Client: The target is an N-acetyltransferase from Gammaproteobacteria, with this sequence: MHAIKLTSTHCIIRPFQLKDLECFAEYRGQESVARYQSWSNYSYQDAVKLFEAMDYSTFGSIGQWYQLAIVAKKGDSLLGDLAIHFVDEQQLEIGFTVAPQFQGQGIASEAVSALLAYVFTHLKIHRVTATTDVNNVASYKLLEKLKFRREAHFIQNIFFKGKWGDEYQYALLRSESVSRK

My starting design is a 93-residue minibinder: GLRSLSKFILAQAMYRFFYRNPRAFRRFRALNPRPLRGVNPAAFQDERQGARAFSRLSDGVSESFIEFIENAPPEERRAFLEALREVLDELRR

Predicted complex (target, then binder):
């Protein structure tokens, strides 16, 4: 059973299906190759592990991450993905990726906007956050375009693959999204 | 010893080990039900998020892990030590 399906102008946001995994692993594998990882690049088996970890019948469960597919309305091809972490009854953390060949077409903005409308109006969520690497300019510029506020610059807060990195945290309140127009 | 490791190094090695060994994680979660409620290593977006989540676990959970891995079957101990060696090798670059 699929617990969530959102429709926007050009996209559908839905649970992952088995047919999505090959494309998903492909574009995730491209991203991971540039990072000189000491263990294998992101593989189809990694995508299967993520897919098998998803229990969409429990969508909304506190402490859980959910991966959602962004697909084209016409043809159902995978364009990217959204990640949602239910931090508590009133707060979410989100992430997003658009496959490289579909970037620069407004897909992430459209999909994230549809997700925000859903979580603020149907799930009554108070606050949504997103955390990004300070060097991920495209990601945090998109958040700013969607009226997220930068609430923090975390200096050397994340240790990963031998070095300390910085993050920005952005937030958006339900009351801010309602008055955004 | 394992108890002298940085919590960040331990957390990253723990995440890799449990990501690769889901049966071991289910056993460990059963020993730590409240701190690990709803946690699934395979459900994180990527290794960075998983390592971050594990670095935020309490010292009690980390101590529980050290006891767990010391009493684990030899193949699981070997798998953890391989993950730890990988993390340590990354630090030397």

Where does it sit?

Consultant: Across a site that includes the target's aromatic Trp39, Trp65, Phe159 and Trp164 and its acidic Asp133 and Glu167. Every structure here is modeled, and every verdict on binding is a prediction from the modeled interface, not a measurement.

Client: What happens with Q12H and Q49T together?

Consultant: Computed binding goes down. In the start, binder Gln12 grazes target Phe159, Phe160 and Lys161, while binder Gln49 rests on target Trp65. The mutant has no reliable placement, and the two effects cannot be separated. The start remains the running best.

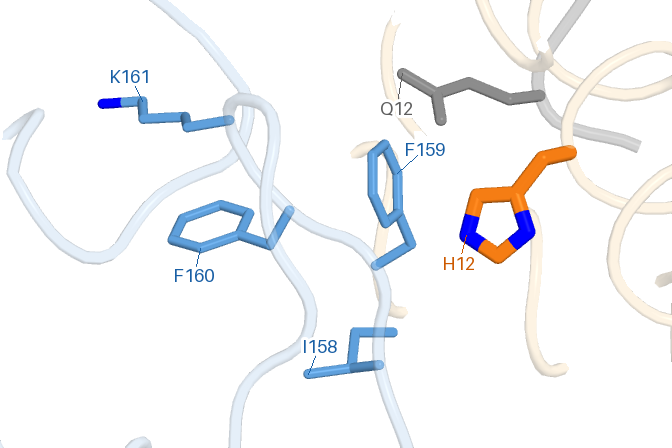
Q12H near target Ile158, Phe159, Phe160 and Lys161, with the old side chain gray, the new one orange and target residues blue. Dashes in these pictures mark polar contacts in a single prediction; the text goes by what most predictions agree on, which may be fewer bonds.

Client: And Q49E alone?

Consultant: That sends computed binding up, so this mutant becomes the running best. In helix 3, Glu49 lies against target Trp65 just as glutamine does. It keeps a similar shape and adds a negative charge, but the contacts don't show why that helps.

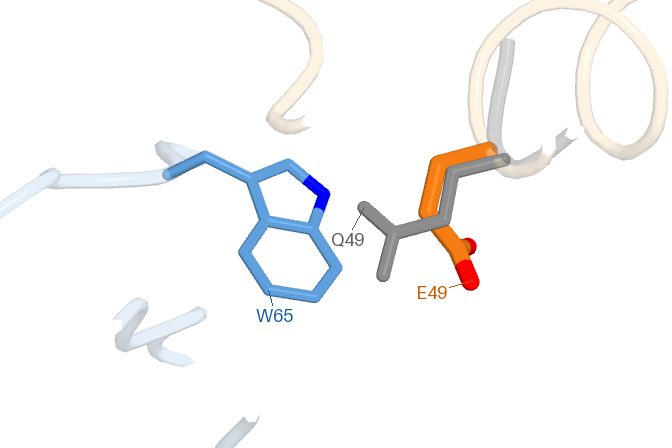
Q49E beside target Trp65.

Client: What about A43F, in the loop before helix 3?

Consultant: Computed binding drops sharply. Binder Ala43 lightly brushes target Leu50, Ala53, Met54 and Trp65; with phenylalanine, the binder's position becomes uncertain. The surroundings are hydrophobic, but probably too tight for a ring.

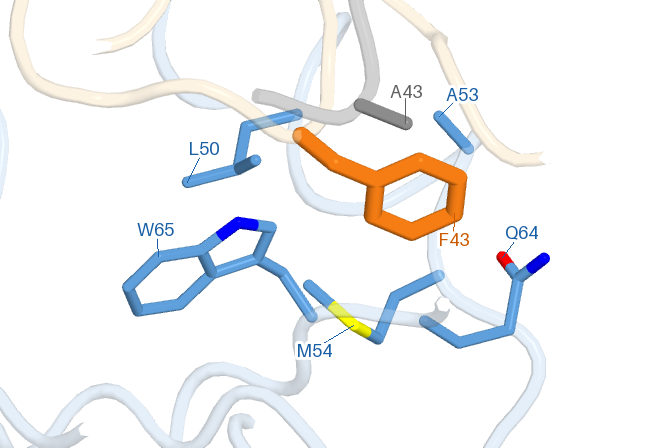
A43F among target Leu50, Ala53, Met54, Gln64 and Trp65.

Client: And next door, A42L?

Consultant: Again computed binding goes far down. Binder Ala42 sits against target Lys49 in the starting model, and the leucine mutant yields no dependable arrangement. This stretch of loop may have little room for extra bulk.

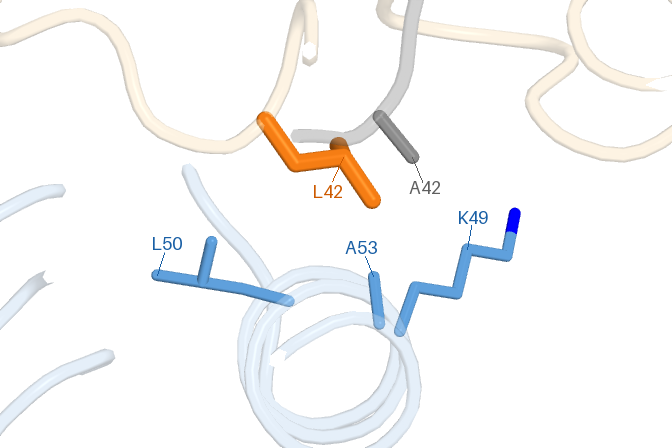
A42L near target Lys49, Leu50 and Ala53.

Client: How does F44W with R52F fare?

Consultant: It takes computed binding down steeply. The binder's loop residue Phe44 skims target Leu50 and Trp65, while its Arg52, in helix 3, lies on target Ile158 and forms a salt bridge with Glu167. Phenylalanine cannot supply that charge, but the larger tryptophan could also be responsible, and the mutant cannot be placed with confidence.

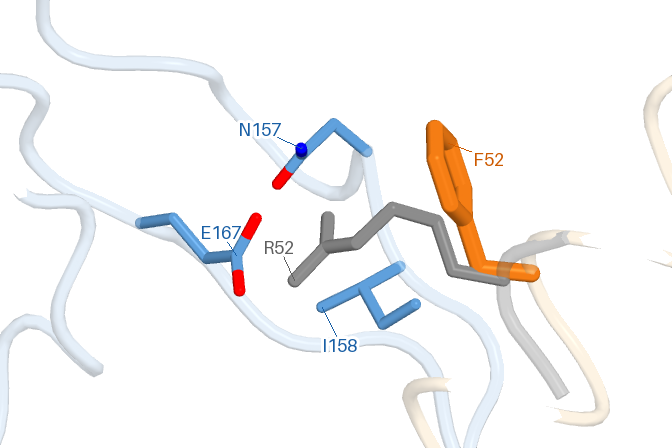
R52F, with the mutant laid onto the earlier design's pose, near target Asn157, Ile158 and Glu167.

Client: What does Q45P do?

Consultant: Computed binding goes up a great deal. Like the glutamine, the loop's Pro45 nestles against target Trp65 and Ala83 and hydrogen-bonds through its backbone to Arg28. The gains are nearby: binder Asp46 now meets target Gln37, and binder Glu47 and Arg48 form backbone-to-backbone hydrogen bonds with it, although binder Leu91 leaves target Gly162. Proline restricts the backbone, so it may hold the loop in a shape suited to that pairing. The running best now carries Q49E and Q45P.

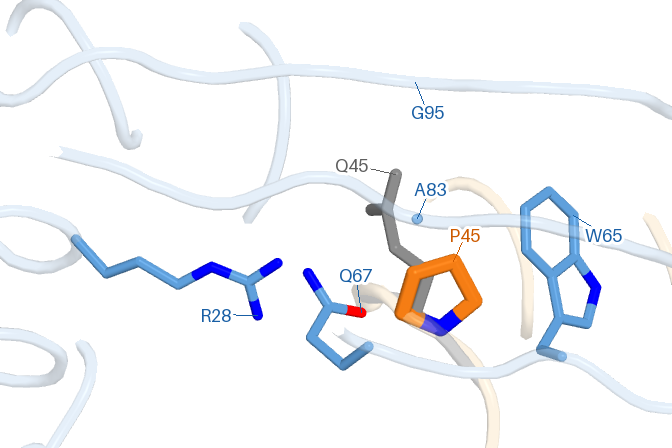
Q45P among target Arg28, Trp65, Gln67, Ala83 and Gly95.

Client: Suppose A43D and D46N are added?

Consultant: Computed binding falls a long way. Binder Asp43 keeps faint contact with target Ala53 and Trp65 but loses Leu50 and Met54, while binder Asn46 stays on target Gln37. New contacts elsewhere, including binder Gln12 with target Phe160 and Lys161, don't compensate. A charge beside a hydrophobic patch is a plausible cost, though this pair doesn't isolate it.

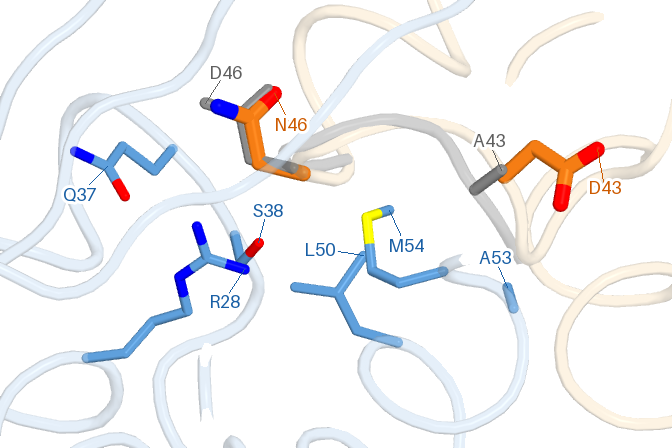
D46N and A43D with target Arg28, Gln37, Ser38, Leu50, Ala53 and Met54.

Client: What about F8G, in helix 1?

Consultant: Computed binding holds about level, and the running best stands. Binder Phe8 leans on target Trp164, whereas glycine hardly reaches Trp164 or Phe159. The backbone bonds to target Gln37 also disappear, so the contacts don't explain why the edit costs so little.

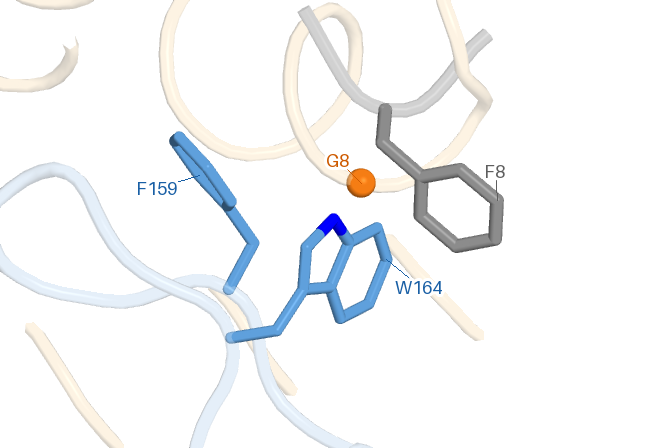
F8G beside target Phe159 and Trp164.

Client: And A30R?

Consultant: There is no real change in computed binding. Neither alanine nor arginine at this helix 2 position makes lasting contact with the target, and the edit is not kept.

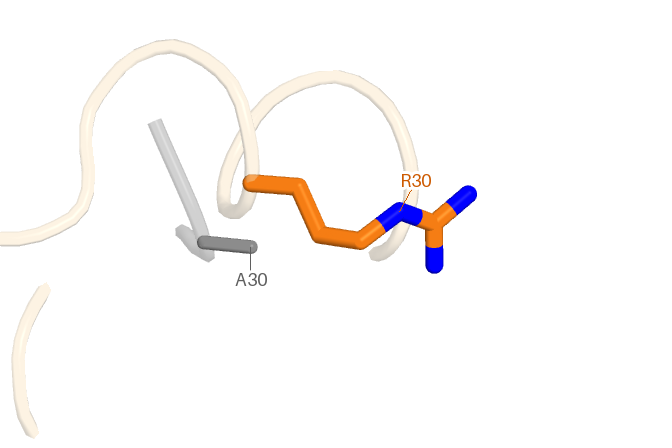
A30R, with no target residue close enough to be drawn.

Client: Does Y15F matter?

Consultant: Computed binding stays about the same, so Tyr15 remains in helix 1. Either ring rests on target Trp39, suggesting that the hydroxyl adds little. Binder Leu91 regains target Gly162 without evident benefit.

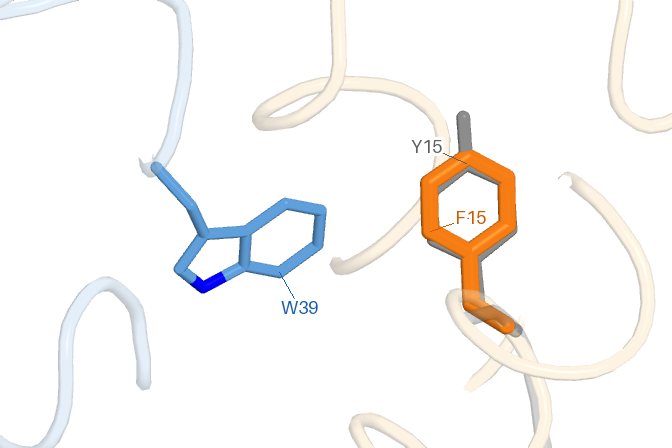
Y15F beside target Trp39.

Client: How about F8I together with D46N?

Consultant: Up goes computed binding, and both edits join the running best. Binder Ile8 fits against target Phe159 as well as Trp164, the phenylalanine's partner. Binder Asn46 keeps its contact with target Gln37, which binder Arg48 now lies against too. A better hydrophobic fit, removal of a charge, or both could be responsible. Since D46N is tolerated here, A43D looks the likelier cause of the earlier drop.

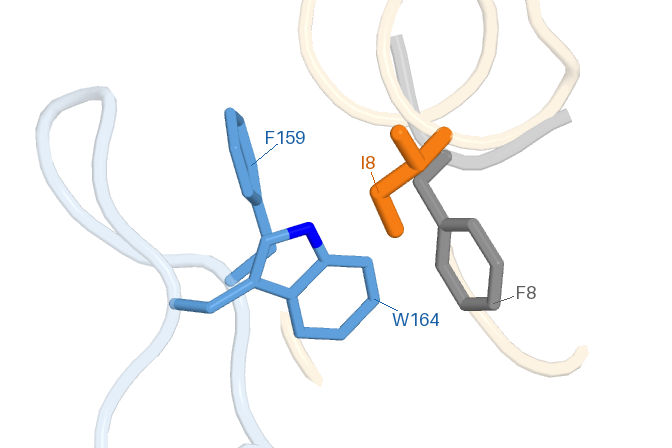
F8I beside target Phe159 and Trp164.

Client: What comes of Y19W?

Consultant: It brings computed binding down. Binder Tyr19, in helix 1, contacts target Trp39 and Lys49 and hydrogen-bonds to the target's Asp46. Tryptophan still touches Asp46 and keeps the Lys49 contacts, including a backbone hydrogen bond, but loses Trp39 and the bond to Asp46. Tyrosine's ring and hydroxyl seem better matched to this spot.

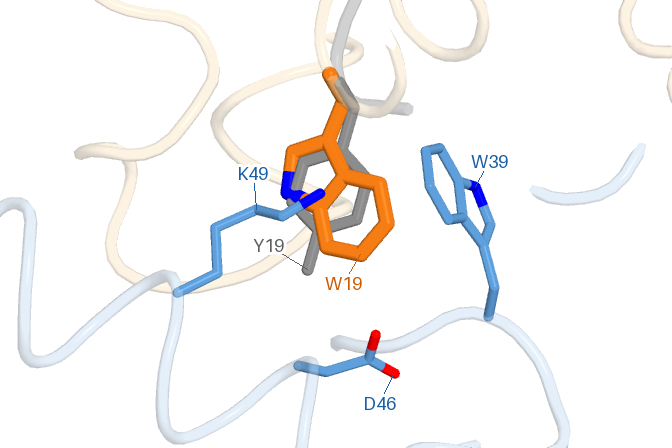
Y19W with target Trp39, Asp46 and Lys49.

Client: And R16I, in the same helix?

Consultant: Computed binding is essentially unchanged, so arginine stays. Both side chains lie along target Trp39, which suggests that the contact depends little on charge.

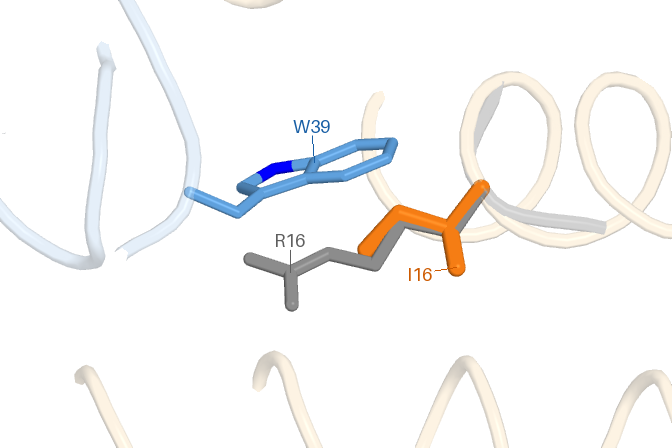
R16I beside target Trp39.

Client: What about the same swap in helix 3, R52I?

Consultant: Here computed binding goes down heavily. Isoleucine makes no steady target contact, giving up arginine's salt bridge to target Glu167 and its packing with Ile158. Binder Ile8, Ile9 and Gln12 also come away from target Phe159, despite new contacts in and near the binder's loop. Arginine's reach and charge probably both matter, which also fits the mutant containing R52F.

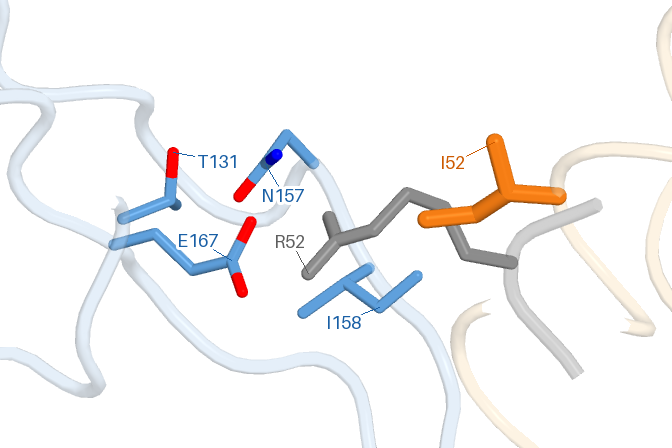
R52I near target Thr131, Asn157, Ile158 and Glu167.

Client: How does P45T compare?

Consultant: Computed binding plunges. Proline sits against target Trp65 and Ala83, with its backbone bonded to Arg28, whereas the threonine mutant has no trustworthy placement. Since glutamine also makes those contacts, lost rigidity may be only part of it; threonine's branching next to the backbone may suit this loop poorly.

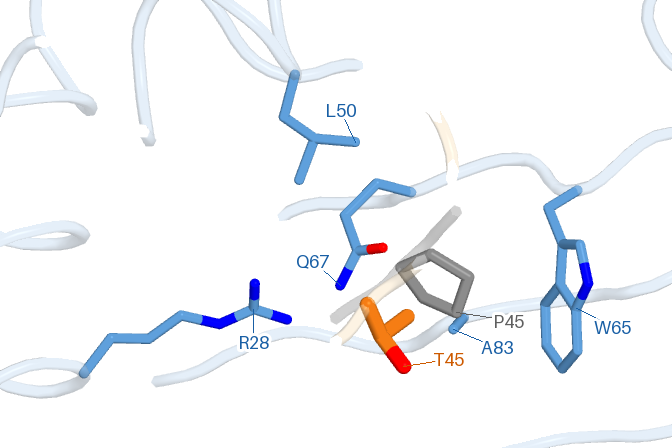
P45T, with the mutant laid onto the earlier design's pose, among target Arg28, Leu50, Trp65, Gln67 and Ala83.

Client: And Q12F?

Consultant: The edit lowers computed binding. Glutamine and phenylalanine both meet target Phe159, and binder Glu47 gains a hydrogen bond to the backbone of target Trp39. These contacts leave the decline unexplained.

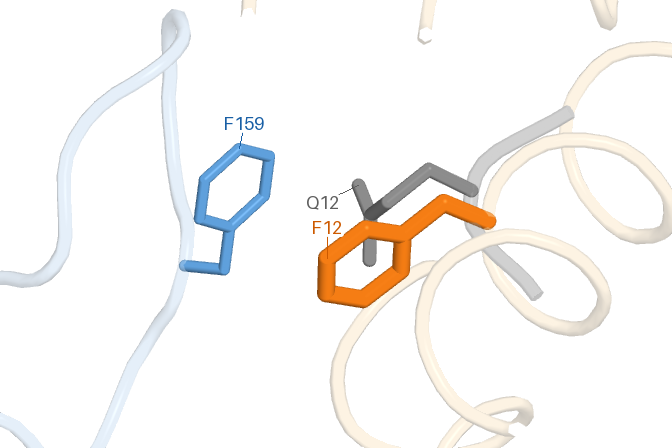
Q12F beside target Phe159.

Client: What does A43F do on the present running best?

Consultant: Computed binding goes far down here too. Alanine's light contacts with target Leu50, Ala53, Met54 and Trp65 give way to an uncertain placement. Even with Pro45 and Asn46, the binder's loop apparently cannot accommodate the ring.

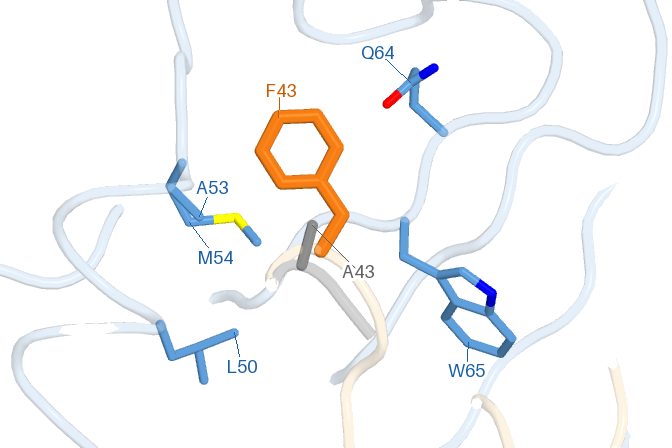
A43F with target Leu50, Ala53, Met54, Gln64 and Trp65.

Client: And R16A with A43L?

Consultant: That pair moves computed binding down. Binder Ala16 still touches target Trp39. Binder Leu43 presses on target Ala53 and Met54 but no longer brushes Leu50 or Trp65, and binder Ala42 picks up target Lys49. Leucine may shift the loop, in keeping with the other replacements of Ala43, but shortening Arg16 could also contribute.

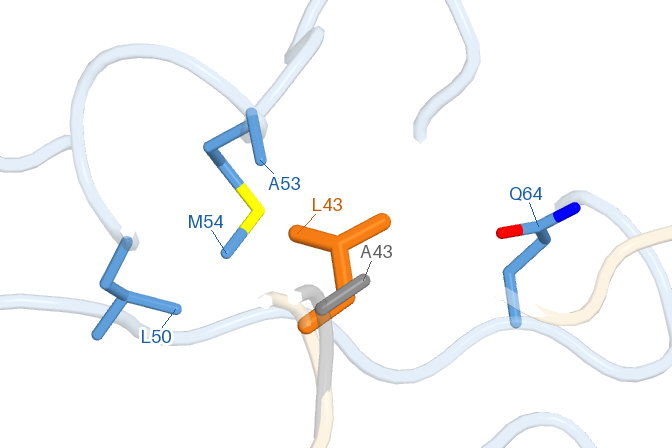
A43L near target Leu50, Ala53, Met54 and Gln64.

Client: Which design is best overall?

Consultant: The one carrying F8I, Q45P, D46N and Q49E. Its computed binding is far above the start's, and its interface is predicted with confidence. Its sequence is: GLRSLSKIILAQAMYRFFYRNPRAFRRFRALNPRPLRGVNPAAFPNEREGARAFSRLSDGVSESFIEFIENAPPEERRAFLEALREVLDELRR

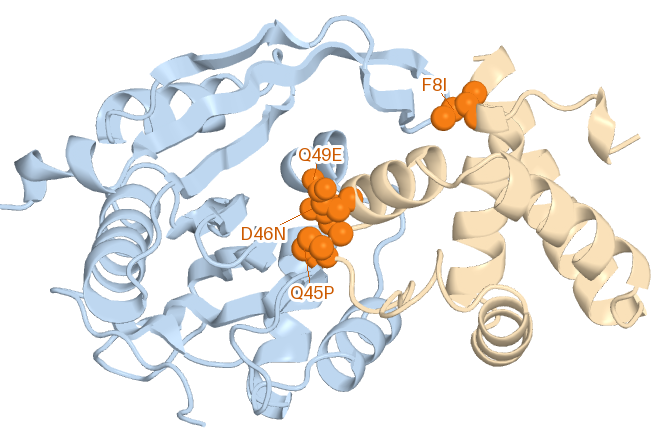
The whole final complex, with the target pale blue, the binder pale orange and the side chains that differ from the start as orange spheres.

Client: So what does this target want from a binder?

Consultant: The predictions favor proline at binder position 45, against target Trp65 and Ala83, with the backbone of binder Glu47 and Arg48 paired to target Gln37. In helix 3 they favor long, positive side chains facing the target's acids: Arg48 bridges to Asp133 and Glu167, and Arg52 to Glu167, though only Arg52 is tested by edits. Glutamate is preferred over glutamine at binder position 49, beside target Trp65.

Along helix 1, they favor covering the target's aromatic rings. Binder Ile8, favored together with Asn46, meets target Phe159 and Trp164, and binder Ile9, Gln12 and the more distant Leu91 also reach Phe159. Binder Tyr15, Arg16 and Tyr19 cover target Trp39. Position 15 tolerates phenylalanine and 16 isoleucine, while 19 does better with tyrosine, bonded to target Asp46, than with tryptophan.

The predictions argue against enlarging binder Ala42 or Ala43, probably against a negative charge at 43, and against threonine at 45, phenylalanine at 12 or a hydrophobic replacement for Arg52.